An arginine on a helix sits at the center of this site, with hydrophobic side chains and acidic residues around it. It belongs to the target, a carrier domain-containing protein from Acetobacteraceae, and the binder is an antibody Fv.

Target sequence: MLQLAAIPSIPHLPRLRTVLCDVLGVPHAKASLDLDLAEALACDEHDRHEVVVAMDVHYGIAVRDDEVEACETIADILRLVAAKHAQERRLYN

Starting design: VH: EVQLVESGGGLVQPGKSLKLSCEASGFTFDDYNMHWVRQAPGRGLESVAYISDDGSTTKYADAVKGRFTVSRDNAKNLLFLQMNILKSEDTAMYYCARDIFGLEYWGQGTMVTVSS VL: DIQMTQSPSSLPASLGDRVTINCQASQDRRGNLNWYQQKPGKAPKLLIYYNNNLADGVPSRFSGSGSGRDSSFTISSLESEDIGSYYCQQDHRRPLTFGPGTKLEIK

Predicted structure:
Amino acid sequence: MLQLAAIPSIPHLPRLRTVLCDVLGVPHAKASLDLDLAEALACDEHDRHEVVVAMDVHYGIAVRDDEVEACETIADILRLVAAKHAQERRLYN
Amino acid sequence: EVQLVESGGGLVQPGKSLKLSCEASGFTFDDYNMHWVRQAPGRGLESVAYISDDGSTTKYADAVKGRFTVSRDNAKNLLFLQMNILKSEDTAMYYCARDIFGLEYWGQGTMVTVSS
Amino acid sequence: DIQMTQSPSSLPASLGDRVTINCQASQDRRGNLNWYQQKPGKAPKLLIYYNNNLADGVPSRFSGSGSGRDSSFTISSLESEDIGSYYCQQDHRRPLTFGPGTKLEIK
């Protein structure tokens, strides 16, 4: 079912954080938004691809692997995903 | 509705201290990184301090390192800026702002004037 | 820290003009570039986040673009309510840093 853009452009932050922490294998109690994906979380190319898959599954948005590769922290991924979500809402308006 | 309300500004003499507060409402405060941003009269915006959502990481502009301390009380939805050894160049409107998706929400600001 | 430059510093323009403001970061900001409008006596208002995304309620005449170190902000057709100061801001590294600002005035 297609939904028109009465939905806020930025997704519900607690739900998005939960999805990302689950994908990255990070306990929520230890998941500061500033944690470095490579150094603190040992996040590799496979983990970053799992983020791409999760965004498609949970939000129906297309995030490219090279865009996630450019992210350094959980907050960077949140900003990327929010921007993609907003762009898709604009297309339906 | 998201609201940020700064308080604690005023006129102080150089070398003295002042503590600013920002009260947050309408959102889950401990989900968000927070910032203090200042603007001297007639001048541009300058980031002052940053604090992560859980308070574990802080960053400061070079001009205030060693003099200012940012902190937060997530149980009370409060953000603080302790300003020590104030200088005339610290005279500015001080805003708190909510991070992550750009600084979408700002307070109305509290004015700090440092003058002898 | 990432230093930001912005040009022009002052921009007189006529109603209906296409207005462009440029911003450059000292290093690749990787899409993390925001634009703000500030009216006299008011707190800044977010217009554009993550390079080219309009914040909620921002008119479509505003747009952002750029990559690497370079960014631009455009108003396609200037309206009288667009008077104010405009700031770019990098969102890649903490502390955040702002450009020095551009004062947009109607001729």

All structures and binding outcomes here are computer predictions, not measurements. Numbering runs sequentially along each chain rather than by an antibody scheme, and binder residues are marked VH or VL.

At the start, VL Asp91 pairs with that central arginine, target Arg79, while VH Ile100 and Phe101 cover hydrophobic surface beside it. VH aspartates meet target Arg17, and VL arginines meet target Glu72. Each step is compared with the reference, the best design so far.

## Step 1

What does VL Y49F+A55M do to the starting design?

It is predicted to be helpful. In the framework, VL Tyr49 rests against target Ala83; without the hydroxyl, Phe49 also reaches target Ile10 and Ala82. In CDR-L2, VL Met55 touches Ile10, whereas alanine has no lasting contact. Both plausibly improve coverage of this nonpolar patch, and both enter the reference.

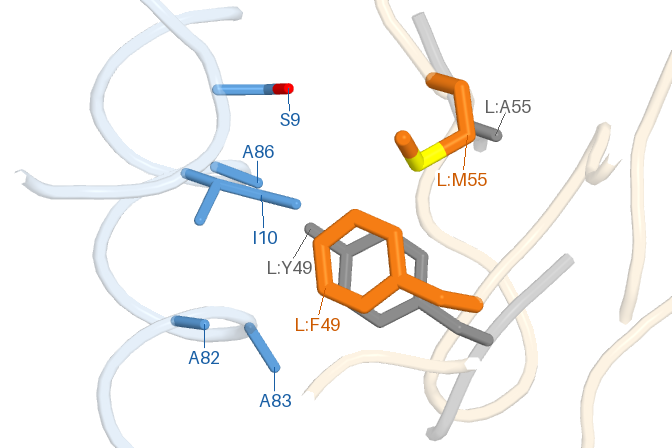
VL Y49F+A55M near target Ile10, Ala82 and Ala83, with old side chains gray, new ones orange and target residues blue. The close-ups each come from a single predicted structure, whose polar contacts are dashed; the text follows the consensus of the predictions, so the two can differ.

## Step 2

How does VH N33M + VL N51A fare?

It ranks better and becomes the reference. VH Asn33 in CDR-H1 only grazes target Leu33 and Asp34, while the longer, nonpolar methionine settles against Leu33 and Ala75. VL position 51 stays off the target. Elsewhere, VH Asp54 gains a hydrogen bond to target Ser32, and VL Arg94 a salt bridge to Asp34. Better packing is a reasonable explanation, though the mutations are not separated.

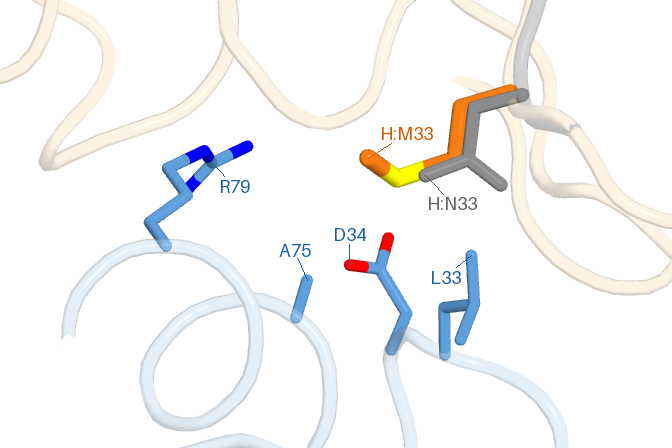
VH N33M with target Leu33, Asp34 and Ala75.

## Step 3

What follows from VH M33N+S56L?

The design is a poorer predicted binder and is set aside. VH Asn33 keeps contact with target Leu33 but loses Ala75. In CDR-H2, VH Leu56 gives up serine's faint contact with target Ser32. This fits a preference for methionine at VH 33, although the leucine may also cost something.

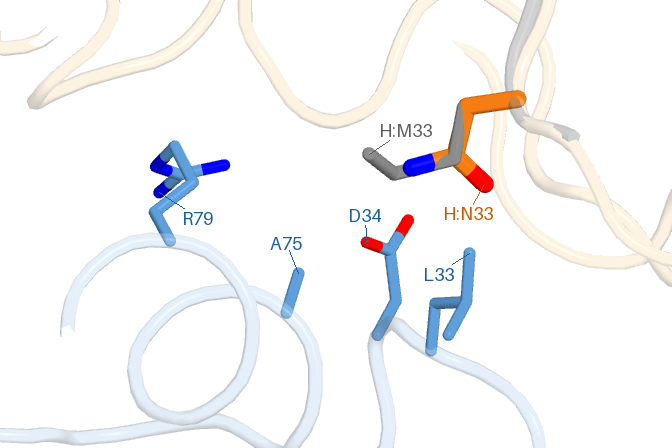
VH M33N with target Leu33, Asp34 and Ala75.

## Step 4

Where does VL N53D+D91W rank?

It ranks far worse, and the reference stands. VL Asp53 gains a salt bridge to target Arg90 but gives up asparagine's contact with Ala83 and hydrogen bond to Gln87. In CDR-L3, VL Trp91 still lies against target Arg79, without the aspartate's salt bridge or backbone hydrogen bond. Depriving the central arginine of its countercharge is a likely cost, but either mutation could contribute.

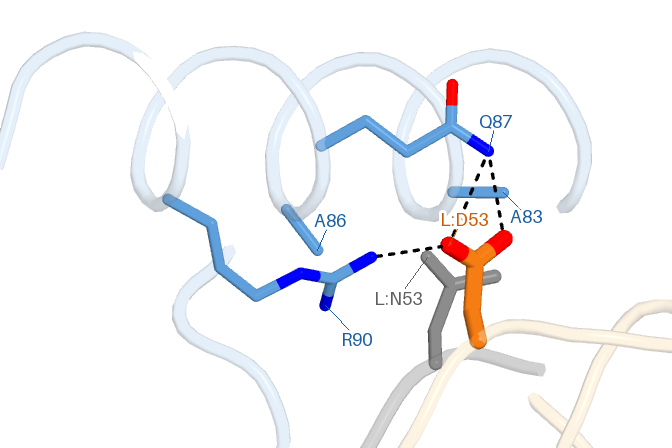
VL N53D with target Ala83, Gln87 and Arg90.

## Step 5

What is the effect of VH D30E + VL Y50T?

It is predicted to be harmful and is not kept. The ring of VL Tyr50 in CDR-L2 spans target Arg79, Leu80 and Ala83, whereas threonine merely brushes Arg79. VH position 30 loses only a marginal contact with target Arg17. A small side chain probably leaves this helix face undercovered, and a new salt bridge from VL Asp56 to target Arg89 does not compensate.

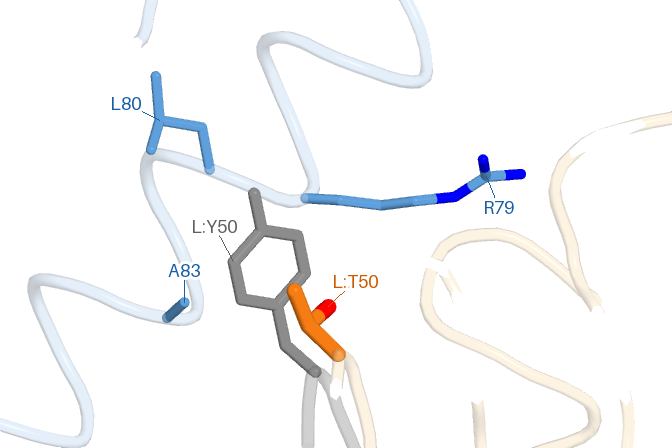
VL Y50T with target Arg79, Leu80 and Ala83.

## Step 6

How does the design respond to VL N32D+R94D?

It is a far poorer predicted binder and is dropped. In the reference, VL Asn32 lies near target Asp76 and Arg79, and VL Arg94 pairs with target Asp34. The mutant cannot be placed reliably, so its contacts are unknown. Repulsion is a sensible guess, since each new aspartate would face a target aspartate.

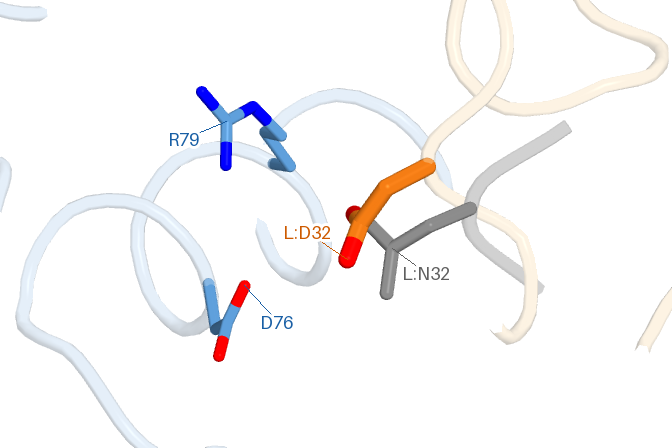
VL N32D with target Asp76 and Arg79.

## Step 7

What happens with VH F101L + VL R94N?

The pair is predicted to be harmless but brings no gain, so the reference stays. In CDR-H3, VH Leu101 retains phenylalanine's contacts with target Ile10, Leu13, Arg79 and Ala82, missing Leu78. VL Asn94 loses the salt bridge to target Asp34 but also removes a positive charge near Arg79, effects that may offset each other. The link from VH Asp31 to target Arg17 also goes.

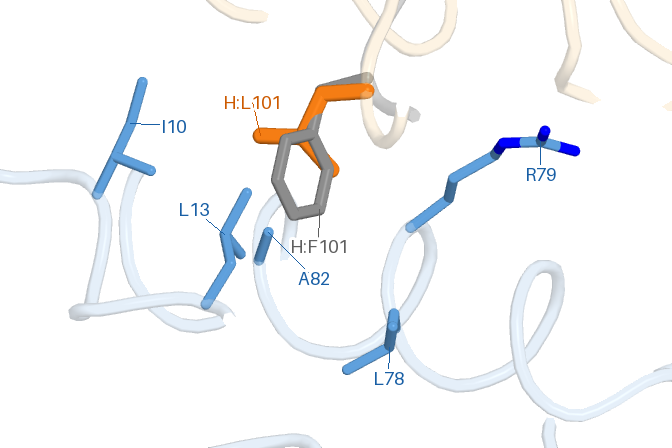
VH F101L with target Ile10, Leu13, Leu78, Arg79 and Ala82.

## Step 8

And what of VH F101L + VL R94L?

This pair ranks worse and is discarded. VH Leu101 makes the same contacts as in step 7, so the difference points to VL 94. Leucine there presses against target Asp34, while asparagine stays clear. A nonpolar group may shield that carboxylate from water without offering it a partner.

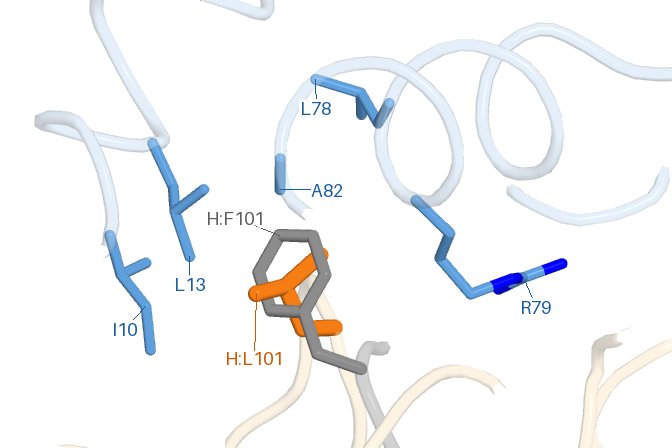
VH F101L among target Ile10, Leu13, Leu78, Arg79 and Ala82.

## Step 9

How does VH D54H + VL R30Y compare with the reference?

It ranks about the same and is not adopted. VH His54 trades a hydrogen bond to target Ser32 for packing against Lys30 and Ser32. In CDR-L1, VL Tyr30 loses arginine's bonds to target Glu72 and the Ala70 backbone. Those bonds may be dispensable, or the new packing may balance their loss; the contacts do not settle which.

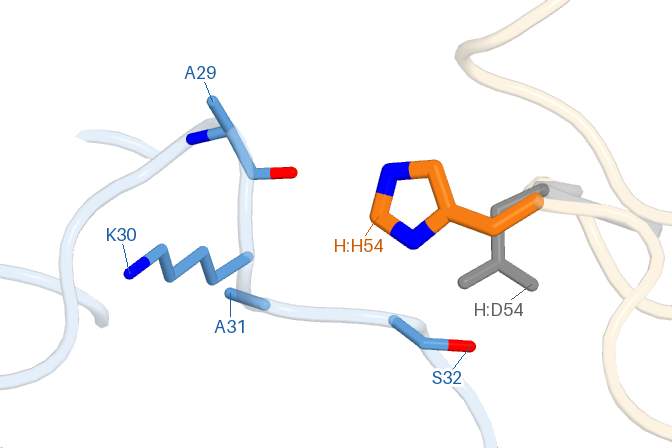
VH D54H with target Lys30 and Ser32.

## Step 10

What comes of VL G31K+H92R?

The result is a better predicted binder and the new reference. In CDR-L3, VL His92 hardly reaches target Glu72, but the longer, charged arginine forms a salt bridge with it. VL Lys31 has no stable contact, though its charge may suit this acidic region. VL Asn32 also gains a hydrogen bond to target Asp76. Charge matching seems to outweigh losses elsewhere, including the contact between VH Met33 and target Ala75.

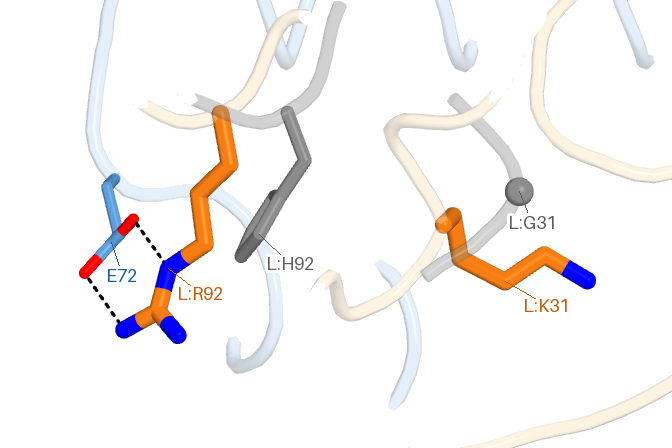
VL G31K+H92R with target Glu72.

## Step 11

Where does VH F101L + VL F49Y land?

It ranks worse, leaving the reference unchanged. VH Leu101 holds target Arg79 and Ala82 but lets go of Ile10 and Leu78. VL Tyr49 keeps target Ala83 and loses Ala82. Both thin the packing over the same hydrophobic patch, so this step alone cannot divide the cost.

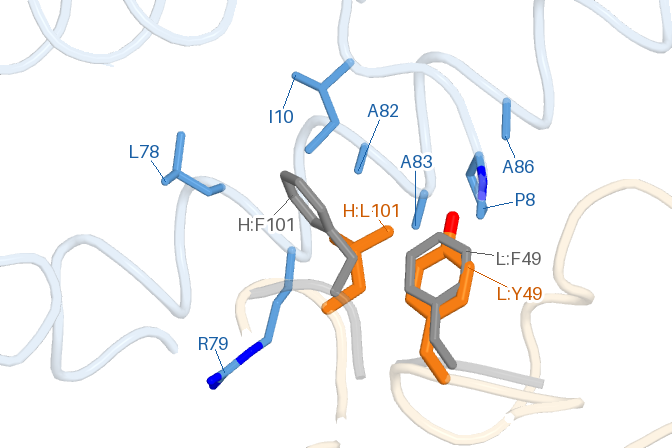
VH F101L + VL F49Y with target Ile10, Leu78, Ala82 and Ala83.

## Step 12

What does VL F49Y+L96Y do?

It is predicted to be harmful and is not carried forward. VL Tyr49 only skims target Ala82 and Ala83, where phenylalanine sits snugly. VL Tyr96, unlike leucine, reaches target Arg79 with a hydrogen bond, and VH Asp99 gains a salt bridge there, but VL Arg30 loses target Ala70 and Glu72. The added bonds apparently do not repay these losses.

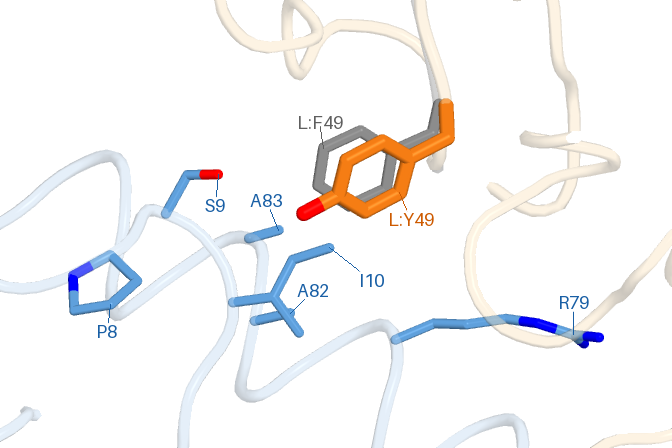
VL F49Y with target Ser9, Arg79, Ala82 and Ala83.

## Step 13

How does VH T57S + VL F49Y turn out?

It gives a poorer predicted binder, so the reference holds. VH position 57 in CDR-H2 just brushes target Asp34 with either side chain. VL Tyr49 keeps target Ala82 but loses Ala83, and VL Asn53 loses its hydrogen bond to target Gln87. Each return to tyrosine has ranked worse, suggesting that its hydroxyl fits this nonpolar spot poorly.

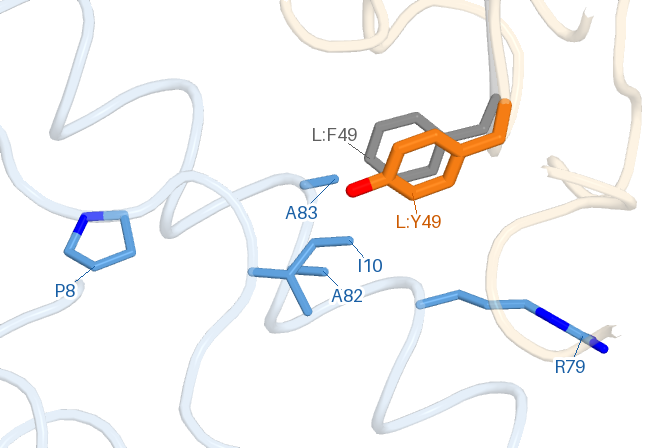
VL F49Y with target Ile10, Ala82 and Ala83.

## Step 14

What is predicted for VH Y50N+D53P?

It ranks far worse and is rejected. In the reference, these CDR-H2 residues grip a target loop: VH Tyr50 hydrogen-bonds to Asp34, and VH Asp53 bonds to the Leu33 backbone while pairing with target Arg17. The mutant docks differently, with VH Asn50 off the target and VH Pro53 against target Tyr59. Asparagine is shorter and proline has no carboxylate, so the original orientation probably loses its anchors.

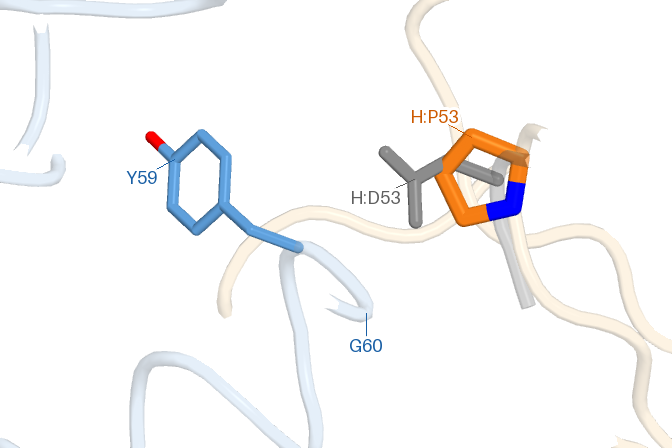
VH D53P with target Tyr59 and Gly60, the old binder laid onto the new pose.

## Step 15

How does VH T57S+F101L fare?

It is predicted to be harmless, ranking about level with the reference, which stays. VH Ser57, like threonine, grazes target Asp34, and VH Leu101 again loses target Ile10 and Leu78 while keeping Arg79 and Ala82. Leucine seems hydrophobic enough to serve. Since each mutation ranks worse when paired with VL F49Y, that tyrosine is the likely liability in steps 11 and 13.

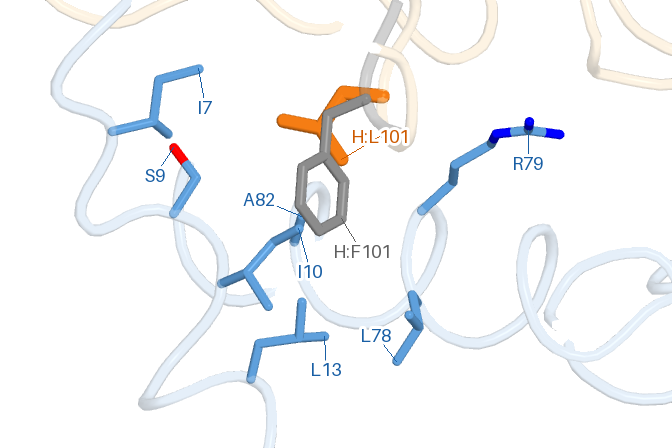
VH F101L with target Ile10, Leu78, Arg79 and Ala82.

## Step 16

What results from VH E104Y+Y105L?

The design is a far poorer predicted binder and is not kept. Neither CDR-H3 position has a lasting target contact before or after. Elsewhere, VL Asn32 loses its bond to target Asp76 and VL Arg30 its packing against target Glu72, which hardly explains so large a drop. These VH residues may support the loop's shape or the pairing of VH with VL.

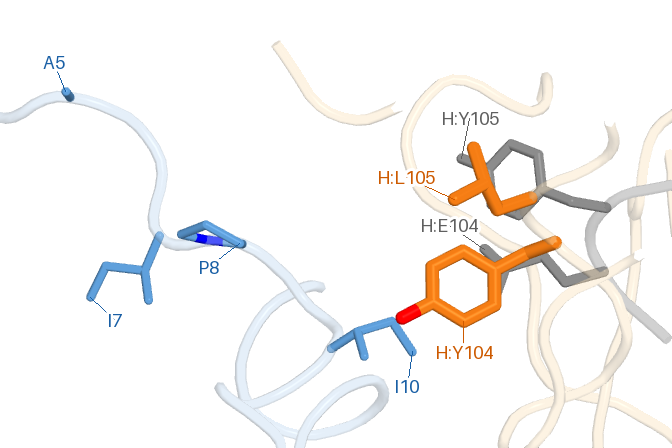
VH E104Y+Y105L with target Ala5, Ile7, Pro8 and Ile10.

## What the target wants

The best design is the reference from step 10, which ranks far better than the start. It carries VH N33M and VL G31K+Y49F+N51A+A55M+H92R.

Final design: VH: EVQLVESGGGLVQPGKSLKLSCEASGFTFDDYMMHWVRQAPGRGLESVAYISDDGSTTKYADAVKGRFTVSRDNAKNLLFLQMNILKSEDTAMYYCARDIFGLEYWGQGTMVTVSS VL: DIQMTQSPSSLPASLGDRVTINCQASQDRRKNLNWYQQKPGKAPKLLIFYANNLMDGVPSRFSGSGSGRDSSFTISSLESEDIGSYYCQQDRRRPLTFGPGTKLEIK

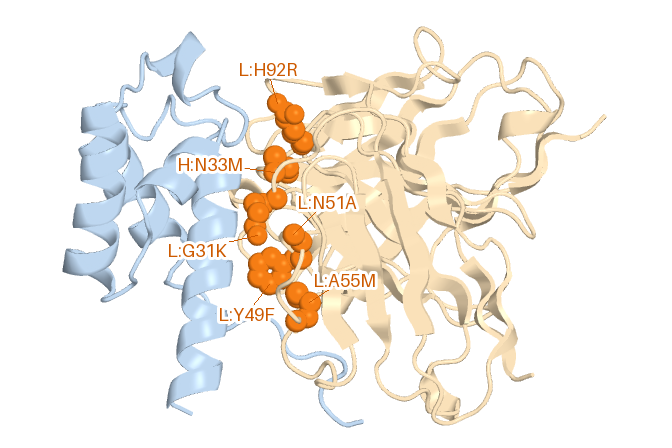
The final complex, with the target pale blue, the binder pale orange and side chains that differ from the start as orange spheres.

The predictions favor nonpolar cover around target Arg79, with an aspartate at VL 91 to meet its charge. VL Phe49 and Tyr50 lie along the target helix from Arg79 to Ala83, while VH Met33, Ile100 and Phe101 together cover target Ile10, Leu13, Leu33 and Leu78. Leucine can be tolerated at VH 101, without a predicted gain.

Around that core, they favor complementary polar groups. VH Asp31 and Asp53 face target Arg17, VL Arg30, Arg92 and Arg93 surround target Glu72, and VH Tyr50 and VL Arg94 meet target Asp34. Not every salt bridge appears essential, since some variants lacking VL Arg30 or Arg94 hold their rank.

Because mutations come in pairs, what to avoid is an inference: a hydroxyl on the ring at VL 49, a small residue at VL 50, a bulky neutral one at VL 91, acids facing target Asp34 or Asp76, and leucine at VL 94. The predictions also favor preserving VH Tyr50 and Asp53, along with VH Glu104 and Tyr105, a pair that seems to matter without steadily touching the target.